User: The target is riboflavin kinase from an unclassified Candidatus Altiarchaeales, possibly just one domain of it, and the binder is an antibody Fv.

Target sequence: MGVKIKGVVIPGFNRGAGYVRAYRDKFKDKLGFEPFEGTLNIKLEEGDMEKVKQKISVNIGGFERDGREFGGVGCVPVRVEGIDCCAILPEKSRHKDVVEIIHPFNLSEKLGLRNGDMVEINL

Starting design: VH: QVQLVQSGAEVKKPGASVKLSCKASGFDLDDYDISWVRQAPGQGLEWMGEIHIDIGVANYAQKFQGRVTITADTSTSTAYMELSSLRSEDTAVYYCARQYSEVIVEDPVKLIIYFDSWGQGTLVTVSS VL: DIQMTQSPSSLSASVGDKVTITCHASQGTYTLLAWYQQKPGKAPKPLIYATSKLESGVPSRFSGGGSGADYTLTISSLQPEDFATYYCQQSSGGTWTFGQGTKVEIK

A model of the two together, with the target as the first chain:
Amino acid sequence: MGVKIKGVVIPGFNRGAGYVRAYRDKFKDKLGFEPFEGTLNIKLEEGDMEKVKQKISVNIGGFERDGREFGGVGCVPVRVEGIDCCAILPEKSRHKDVVEIIHPFNLSEKLGLRNGDMVEINL
Amino acid sequence: QVQLVQSGAEVKKPGASVKLSCKASGFDLDDYDISWVRQAPGQGLEWMGEIHIDIGVANYAQKFQGRVTITADTSTSTAYMELSSLRSEDTAVYYCARQYSEVIVEDPVKLIIYFDSWGQGTLVTVSS
Amino acid sequence: DIQMTQSPSSLSASVGDKVTITCHASQGTYTLLAWYQQKPGKAPKPLIYATSKLESGVPSRFSGGGSGADYTLTISSLQPEDFATYYCQQSSGGTWTFGQGTKVEIK
């Protein structure tokens, strides 16, 4: 059985669309899908981020574009409410205990999720 | 101690570009987002845009879309703002500011988000 | 986008007076409001964050409150050093919006 963790849907920091846009070709190449331009943001309980980090199975190396450096990203296959998706973890993560999740579709819209909703993440 | 030290005043002609710097000390630059805010003489504060330094992604206010570029160089702990196609209306003091953010998990979910540290400001004068 | 409207635009008061500045948001949001103090020729300084929490070093005569769309900044006993312009600020959807400012003059 996989590891189950719980988290709370939170508003993003208005970076998910730009994040996907900047890494789009890398995600397509490494993950095999073209993500929706946005992320589902989930605040985890203390200690659970380490469980997610232990499940990184795909790594995107850092790169340069337009004179700007972009850091590496660890990718974790996860299941949220029965949907297979991917958690993305920047090497230089600034938001403590927040995981961002990508999928080909808008997950929040498809799952009817709102800020404050509790969700289960299966690692 | 937290500090943001900005580059010196600039005098430019209409149509030129200006690139301002904002050097951080007392904290790791990629642990925070940086915004640029300007203030024309006798006017209020106007947000121009921000950069999410940890992922290299910038967002701009609609008014400045297409003319502003915000970047950061973590190796020198410096953020930059470049404004092109300058007009006399762009005469202002330009500030960089560090963003603090914290999610409060309660019902409803709340977000603390504000500018907890500001640079000293850089005067840009655009005149022919 | 949220529009932030401050009242009054300016006021004149005596040392020792209670001063109240209001900030009205055009719509509610999940973000908490902040207040800044700016003196002539200086950068803004954070004064209050999270609607009512005092920034470090801010005197206790300052207080903030409000919820939803309506917020206040109160100076319980105005001092000469409180001569400044005050700005409220909120963020929604990654767009940062300041009120137009309230200039407080010591009479």

How does this design sit?

Advisor: All structures and binding effects here are computed and would need experiments to confirm them. Numbering is sequential along each chain; HC and LC mark the binder's heavy and light chains, and unmarked residues are the target's.

The Fv straddles the loop from Ile10 to Arg15. HC Val103, HC Val109, HC Leu111 and LC Tyr30 cover its hydrophobic stretch, while HC His52 and HC Asn59 hydrogen-bond to its backbone. HC Asp54 and HC Asp33 form salt bridges with Arg15 and Arg94, respectively. HC Ile55 and HC Val57 rest against the helix bearing Gly18 and Tyr19.

User: Does HC p.Asp31Gln/p.Asp54Ser leave affinity intact?

Advisor: No, predicted affinity drops. In CDR-H1, HC Gln31 only grazes the target, like the aspartate before it. In CDR-H2, HC Ser54 bonds to the Lys92 backbone but gives up the Arg15 salt bridge and the Arg94 backbone bond. The lost charge pair is the likelier cause, though the swaps come together.

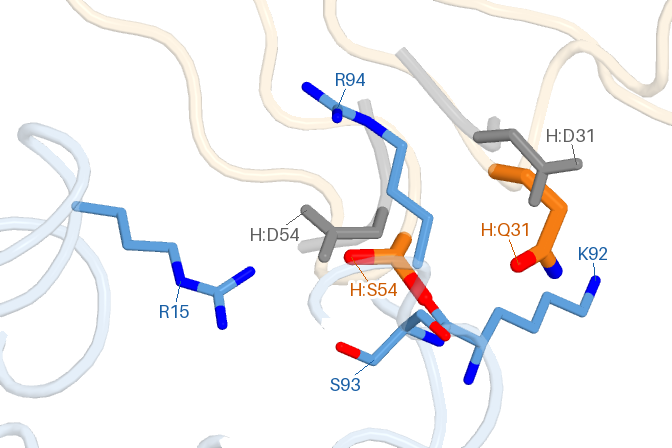
HC p.Asp31Gln/p.Asp54Ser near Arg15, Lys92 and Arg94, with old side chains gray, new ones orange and target residues blue. The close-ups each come from a single predicted structure, whose polar contacts are dashed; the text goes by what most predictions agree on, which may be fewer bonds.

User: Suppose HC p.Gly56Ser/p.Lys110Ser were introduced. What would happen to binding?

Advisor: It is predicted to improve, making this the new parent. HC Gly56 in CDR-H2 merely skims a target strand; serine hydrogen-bonds to the Glu69 backbone and leans on Phe70. HC position 110 makes no lasting contact either way, so the added hydroxyl plausibly explains the gain, though it is not isolated.

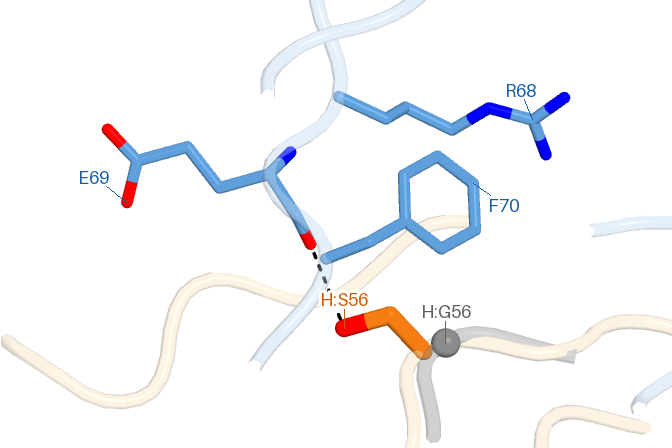
HC p.Gly56Ser beside Arg68, Glu69 and Phe70.

User: Is HC p.Asp54Gly with LC p.Gly93Asp likely to gain or lose affinity?

Advisor: Likely to lose a great deal, and no reliable pose emerges. Glycine cannot pair with Arg15, and the new CDR-L3 aspartate adds bulk and charge where glycine just brushed Asn14. Either could contribute.

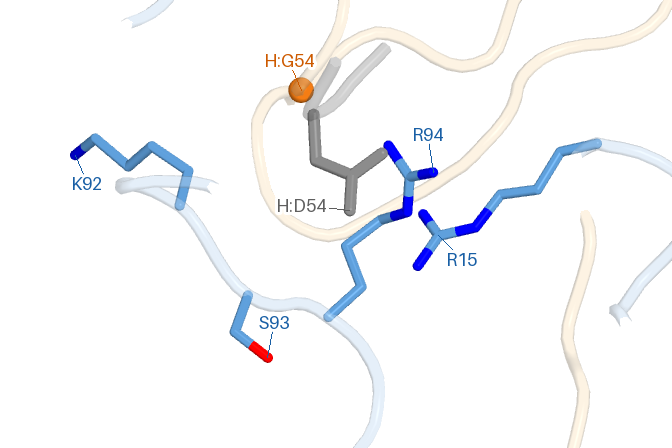
HC p.Asp54Gly with Arg15, Lys92, Ser93 and Arg94.

User: Would HC p.Ile55Phe strengthen the grip?

Advisor: No, the predicted grip is far weaker, and the binding position becomes uncertain. HC Ile55 nestles among Arg15, Tyr19 and Pro90, a space that may be too tight for a rigid ring.

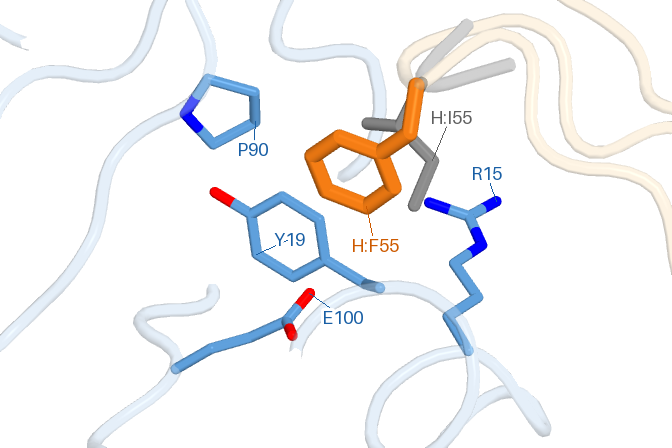
HC p.Ile55Phe among Arg15, Tyr19 and Pro90.

User: Would the binder bind better or worse after HC p.Asp30Pro/p.Val103Ile?

Advisor: Better, by prediction, and both swaps carry forward. In CDR-H3, HC Val103 touches Ile10 and Phe13; isoleucine's extra carbon extends that to Pro11 and Gly12. HC Ile55 also shifts from Pro90 to Ser93. HC Pro30 stays at the fringe near Arg94 but might stiffen CDR-H1, so fuller hydrophobic coverage cannot take sole credit.

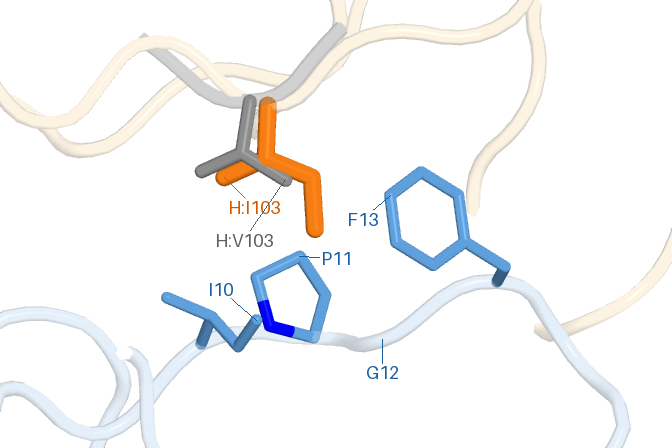
HC p.Val103Ile against Ile10, Pro11, Gly12 and Phe13.

User: How does the HC p.Ser101Glu variant stack up against the parent?

Advisor: Roughly level in predicted binding, so the parent stays. Glutamate turns this CDR-H3 position's hydrogen bond with Arg94 into a salt bridge and also bonds to His95. However, HC Ile103 loses Gly12 and Phe13, and HC Val109 loses Ile10, perhaps cancelling the benefit.

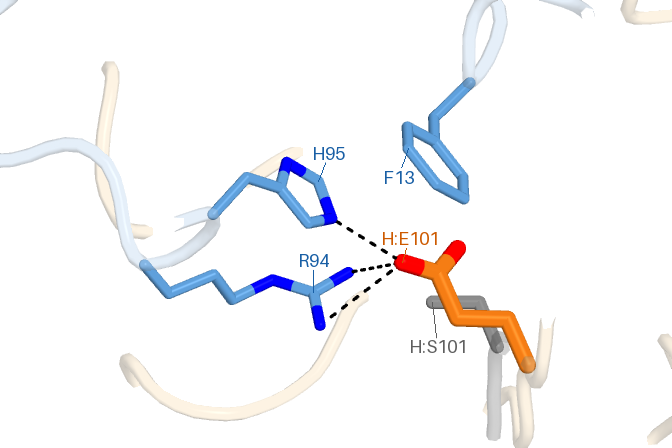
HC p.Ser101Glu near Phe13, Arg94 and His95.

User: Does affinity survive HC p.His52Gly?

Advisor: No, computed affinity falls sharply. The CDR-H2 histidine bonds to the backbone of Phe13 and Asn14 and lies against Arg15; glycine does none of this. New salt bridges from HC Asp33 and HC Asp54 fail to compensate, suggesting that the histidine anchors the loop.

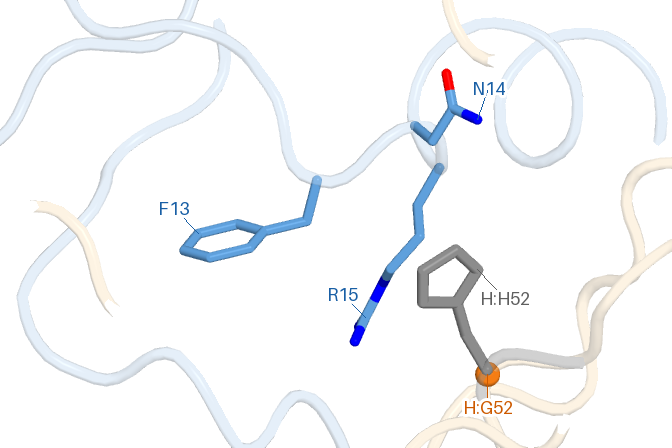
HC p.His52Gly beside Phe13, Asn14 and Arg15.

User: What would happen to binding with HC p.Asp54Met?

Advisor: It would probably weaken greatly, with no dependable pose. Uncharged methionine can neither pair with Arg15 nor readily replace the aspartate's bond to the Arg94 backbone. This lone swap supports the idea that a short acidic side chain matters here.

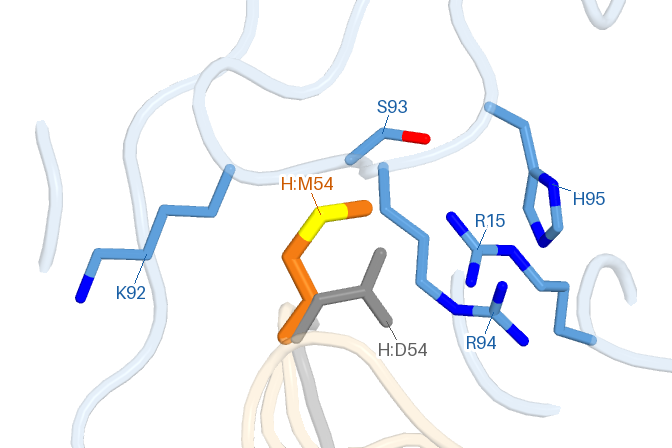
HC p.Asp54Met laid onto the parent's pose, near Arg15, Ser93 and Arg94.

User: Assess whether HC p.Ile103Phe/p.Val109Lys gains or loses affinity.

Advisor: It is expected to lose heavily. HC Phe103 keeps Ile10 and Pro11 but lets go of Gly12 and Phe13. HC Lys109 hardly reaches Asn115, whereas valine sat against Ile10 and Gly116. Both CDR-H3 swaps seem to loosen the hydrophobic fit.

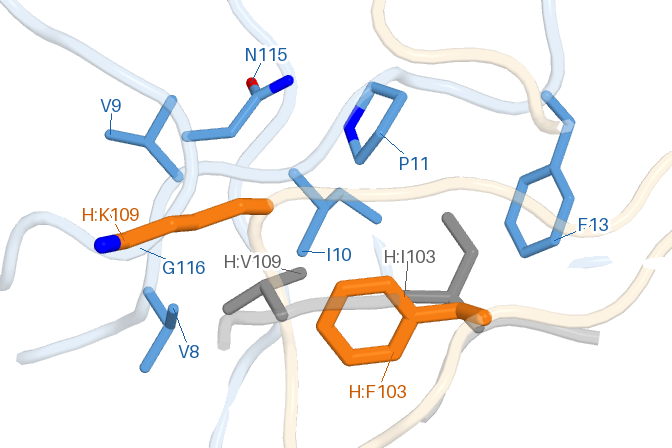
HC p.Ile103Phe/p.Val109Lys around Ile10, Pro11, Phe13 and Asn115.

User: Would HC p.Val109Phe with LC p.Gly94Phe tighten the hold?

Advisor: No, the modelled hold is much weaker, and the complex cannot be placed with confidence. One ring replaces the compact valine by Ile10; the other replaces a CDR-L3 glycine whose backbone bonds to Asn14. Crowding at either site is plausible.

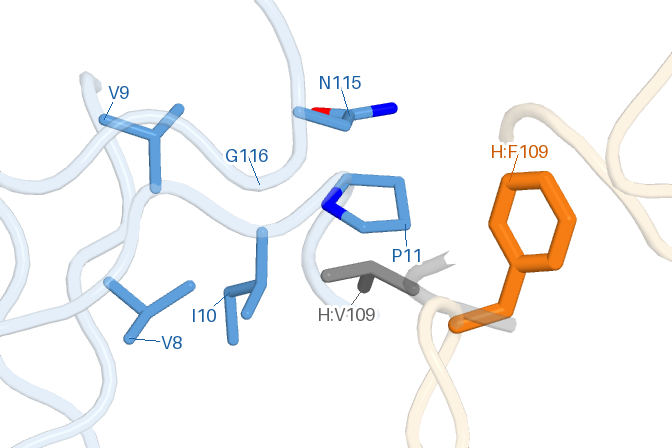
HC p.Val109Phe laid onto the parent's pose, near Ile10, Asn115 and Gly116.

User: Is binding better or worse after HC p.Ile55Tyr/p.Val105Asp?

Advisor: Far worse, the prediction says, with no trustworthy pose. HC position 55 again receives a ring beside Arg15 and Tyr19. In CDR-H3, aspartate replaces a valine touching Val8 and Lys43. It could in principle pair with the lysine, but its own effect cannot be separated.

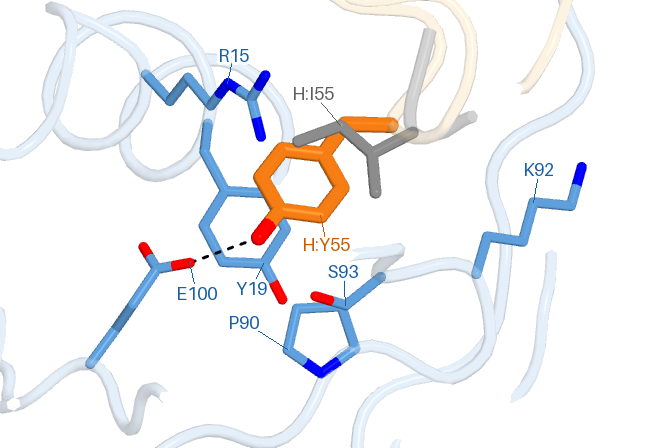
HC p.Ile55Tyr among Arg15, Tyr19, Pro90 and Ser93.

User: How does LC p.Tyr30Leu compare with the parent?

Advisor: About level in the computation, and the parent is kept. The CDR-L1 tyrosine touches Pro11, while leucine makes no persistent contact, so this edge of the interface apparently contributes little.

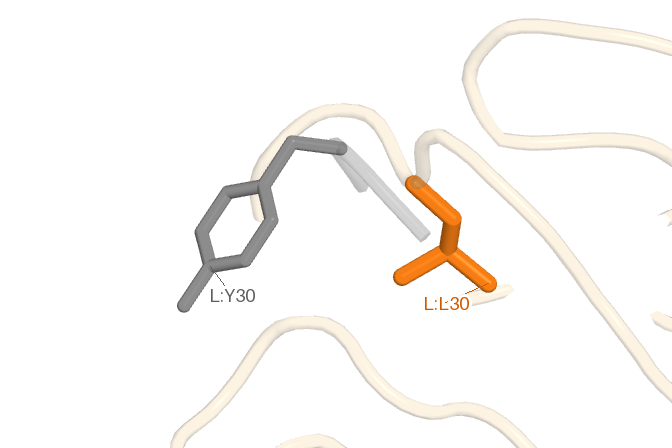
LC p.Tyr30Leu, with the old binder laid onto the new pose and no target residue close enough to draw.

User: Does HC p.Asp33Leu/p.Leu111Tyr preserve affinity?

Advisor: No, predicted affinity plunges and the pose is unresolved. Leucine removes the CDR-H1 salt bridge to Arg94, and tyrosine puts a larger, more polar group where HC Leu111 meets Phe13. Either might be responsible.

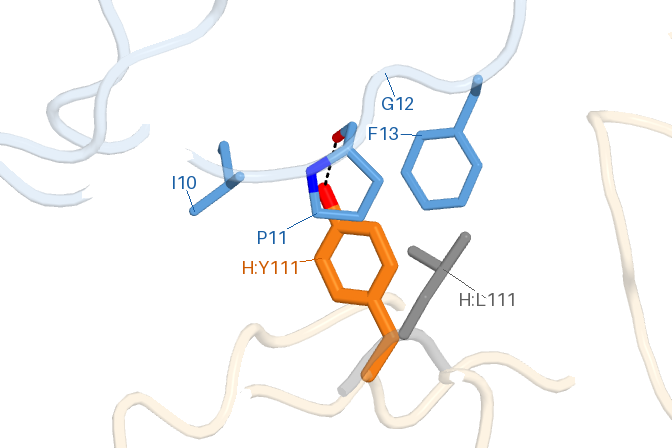
HC p.Leu111Tyr beside Ile10, Pro11, Gly12 and Phe13.

User: Suppose the binder carried HC p.Val57Trp/p.Val109Ile. What then?

Advisor: Binding is predicted to weaken greatly, although both residues touch more of the target. HC Trp57 spreads beyond Gly18 and Tyr19 to Arg15, Ala22, Arg68 and Phe70, and HC Ile109 adds Val8, Pro11 and Asn115. Meanwhile HC Ser56 loses Glu69 and Phe70, so the tryptophan may be displacing a useful neighbour.

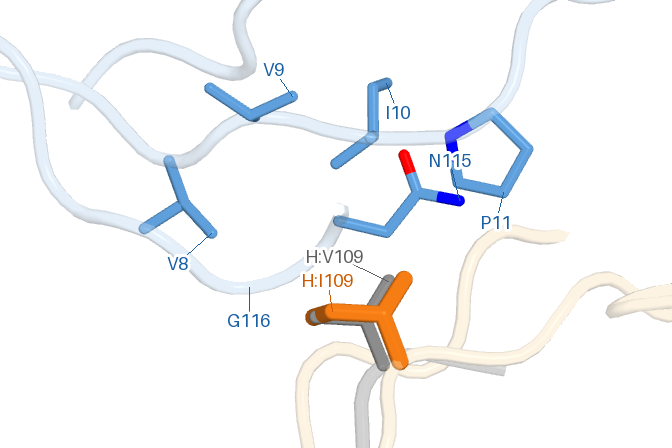
HC p.Val109Ile near Val8, Ile10, Pro11, Asn115 and Gly116.

User: Is the HC p.Val105Tyr variant likely to gain or lose affinity?

Advisor: Likely to gain, and it becomes the parent. Valine touches Val8 and Lys43; tyrosine lies against Ile10 and Lys43 and hydrogen-bonds to the lysine. A ring with a polar tip seems to suit this mixed surface, even though HC Ser101 loses Phe13 and Arg94.

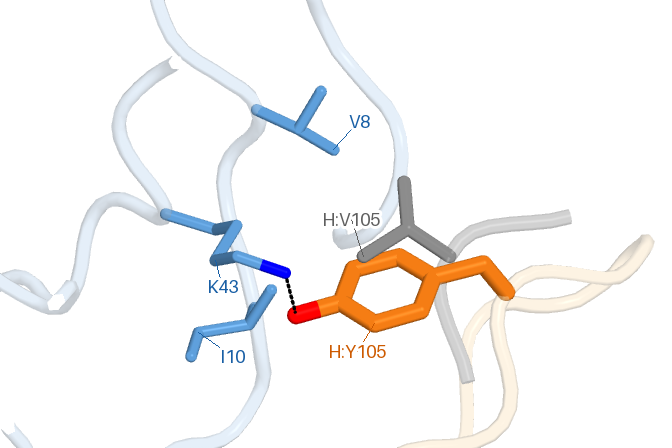
HC p.Val105Tyr with Val8, Ile10 and Lys43.

User: Would HC p.Tyr32His/p.Glu50Asp firm up the grip?

Advisor: No, the computed grip weakens sharply. HC position 32 only skirts Arg94 either way. HC Glu50 in CDR-H2 hydrogen-bonds to Asn14, which the shorter aspartate apparently cannot reach. The bonds from HC Asn59 to Asn14 and HC Tyr105 to Lys43 also vanish. Lost reach is the likelier explanation, though it is not isolated.

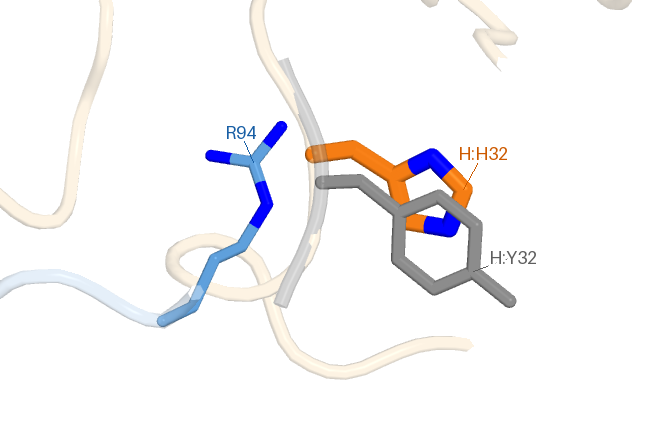
HC p.Tyr32His near Arg94.

User: Would it bind better or worse with HC p.Pro30Leu/p.Val109Leu?

Advisor: Worse, as modelled. HC Leu30 remains marginal, like the proline. HC Leu109 trades Ile10 for Pro11, and LC Trp96 loses Asn14. These modest shifts do not clearly explain the decline.

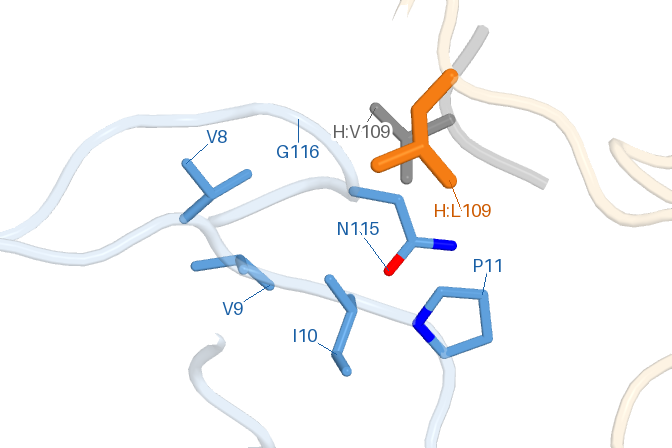
HC p.Val109Leu near Ile10, Pro11, Asn115 and Gly116.

User: Which design comes out best overall?

Advisor: The one carrying HC p.Asp30Pro/p.Gly56Ser/p.Val103Ile/p.Val105Tyr/p.Lys110Ser. It is predicted to bind far better than the start, with a confidently modelled interface.

Final design: VH: QVQLVQSGAEVKKPGASVKLSCKASGFDLPDYDISWVRQAPGQGLEWMGEIHIDISVANYAQKFQGRVTITADTSTSTAYMELSSLRSEDTAVYYCARQYSEIIYEDPVSLIIYFDSWGQGTLVTVSS VL: DIQMTQSPSSLSASVGDKVTITCHASQGTYTLLAWYQQKPGKAPKPLIYATSKLESGVPSRFSGGGSGADYTLTISSLQPEDFATYYCQQSSGGTWTFGQGTKVEIK

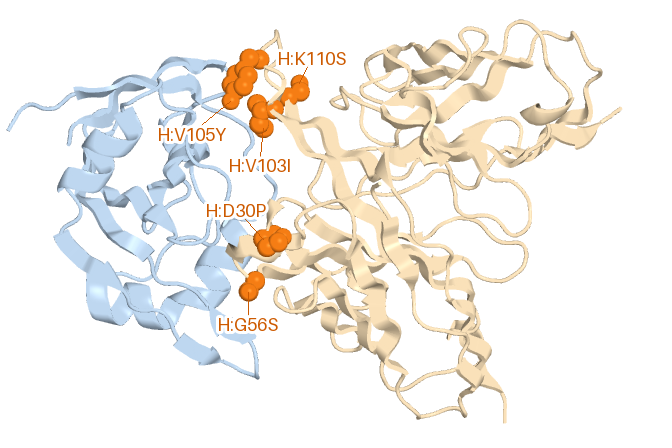
The whole final complex, with the target pale blue, the binder pale orange and side chains that differ from the start as orange spheres.

User: What does this target want from a binder?

Advisor: The predictions favor a polar core: HC His52 on the backbone around Asn14, and a short acid, HC Asp54, between Arg15 and Arg94. With less direct evidence, they favor HC Asp33 opposite Arg94, HC Glu50 reaching Asn14, and a small hydrogen-bonding HC Ser56 by Glu69.

Around that core they favor fitted aliphatic side chains: HC Ile55 and HC Val57 at the helix, and HC Ile103, HC Val109 and HC Leu111 over the hydrophobic stretch from Ile10 to Phe13. HC Tyr105 supplies a ring and a hydrogen bond at Lys43. HC position 101 and LC position 30 each tolerate the swap tried.

They disfavor removing HC His52 or HC Asp54, or putting a ring at HC position 55. Rings at HC positions 57, 103, 109 and 111 or LC position 94, and every replacement of HC Val109, appear only in losing pairs, so those warnings are less certain. Touching more of the target does not by itself improve predicted binding.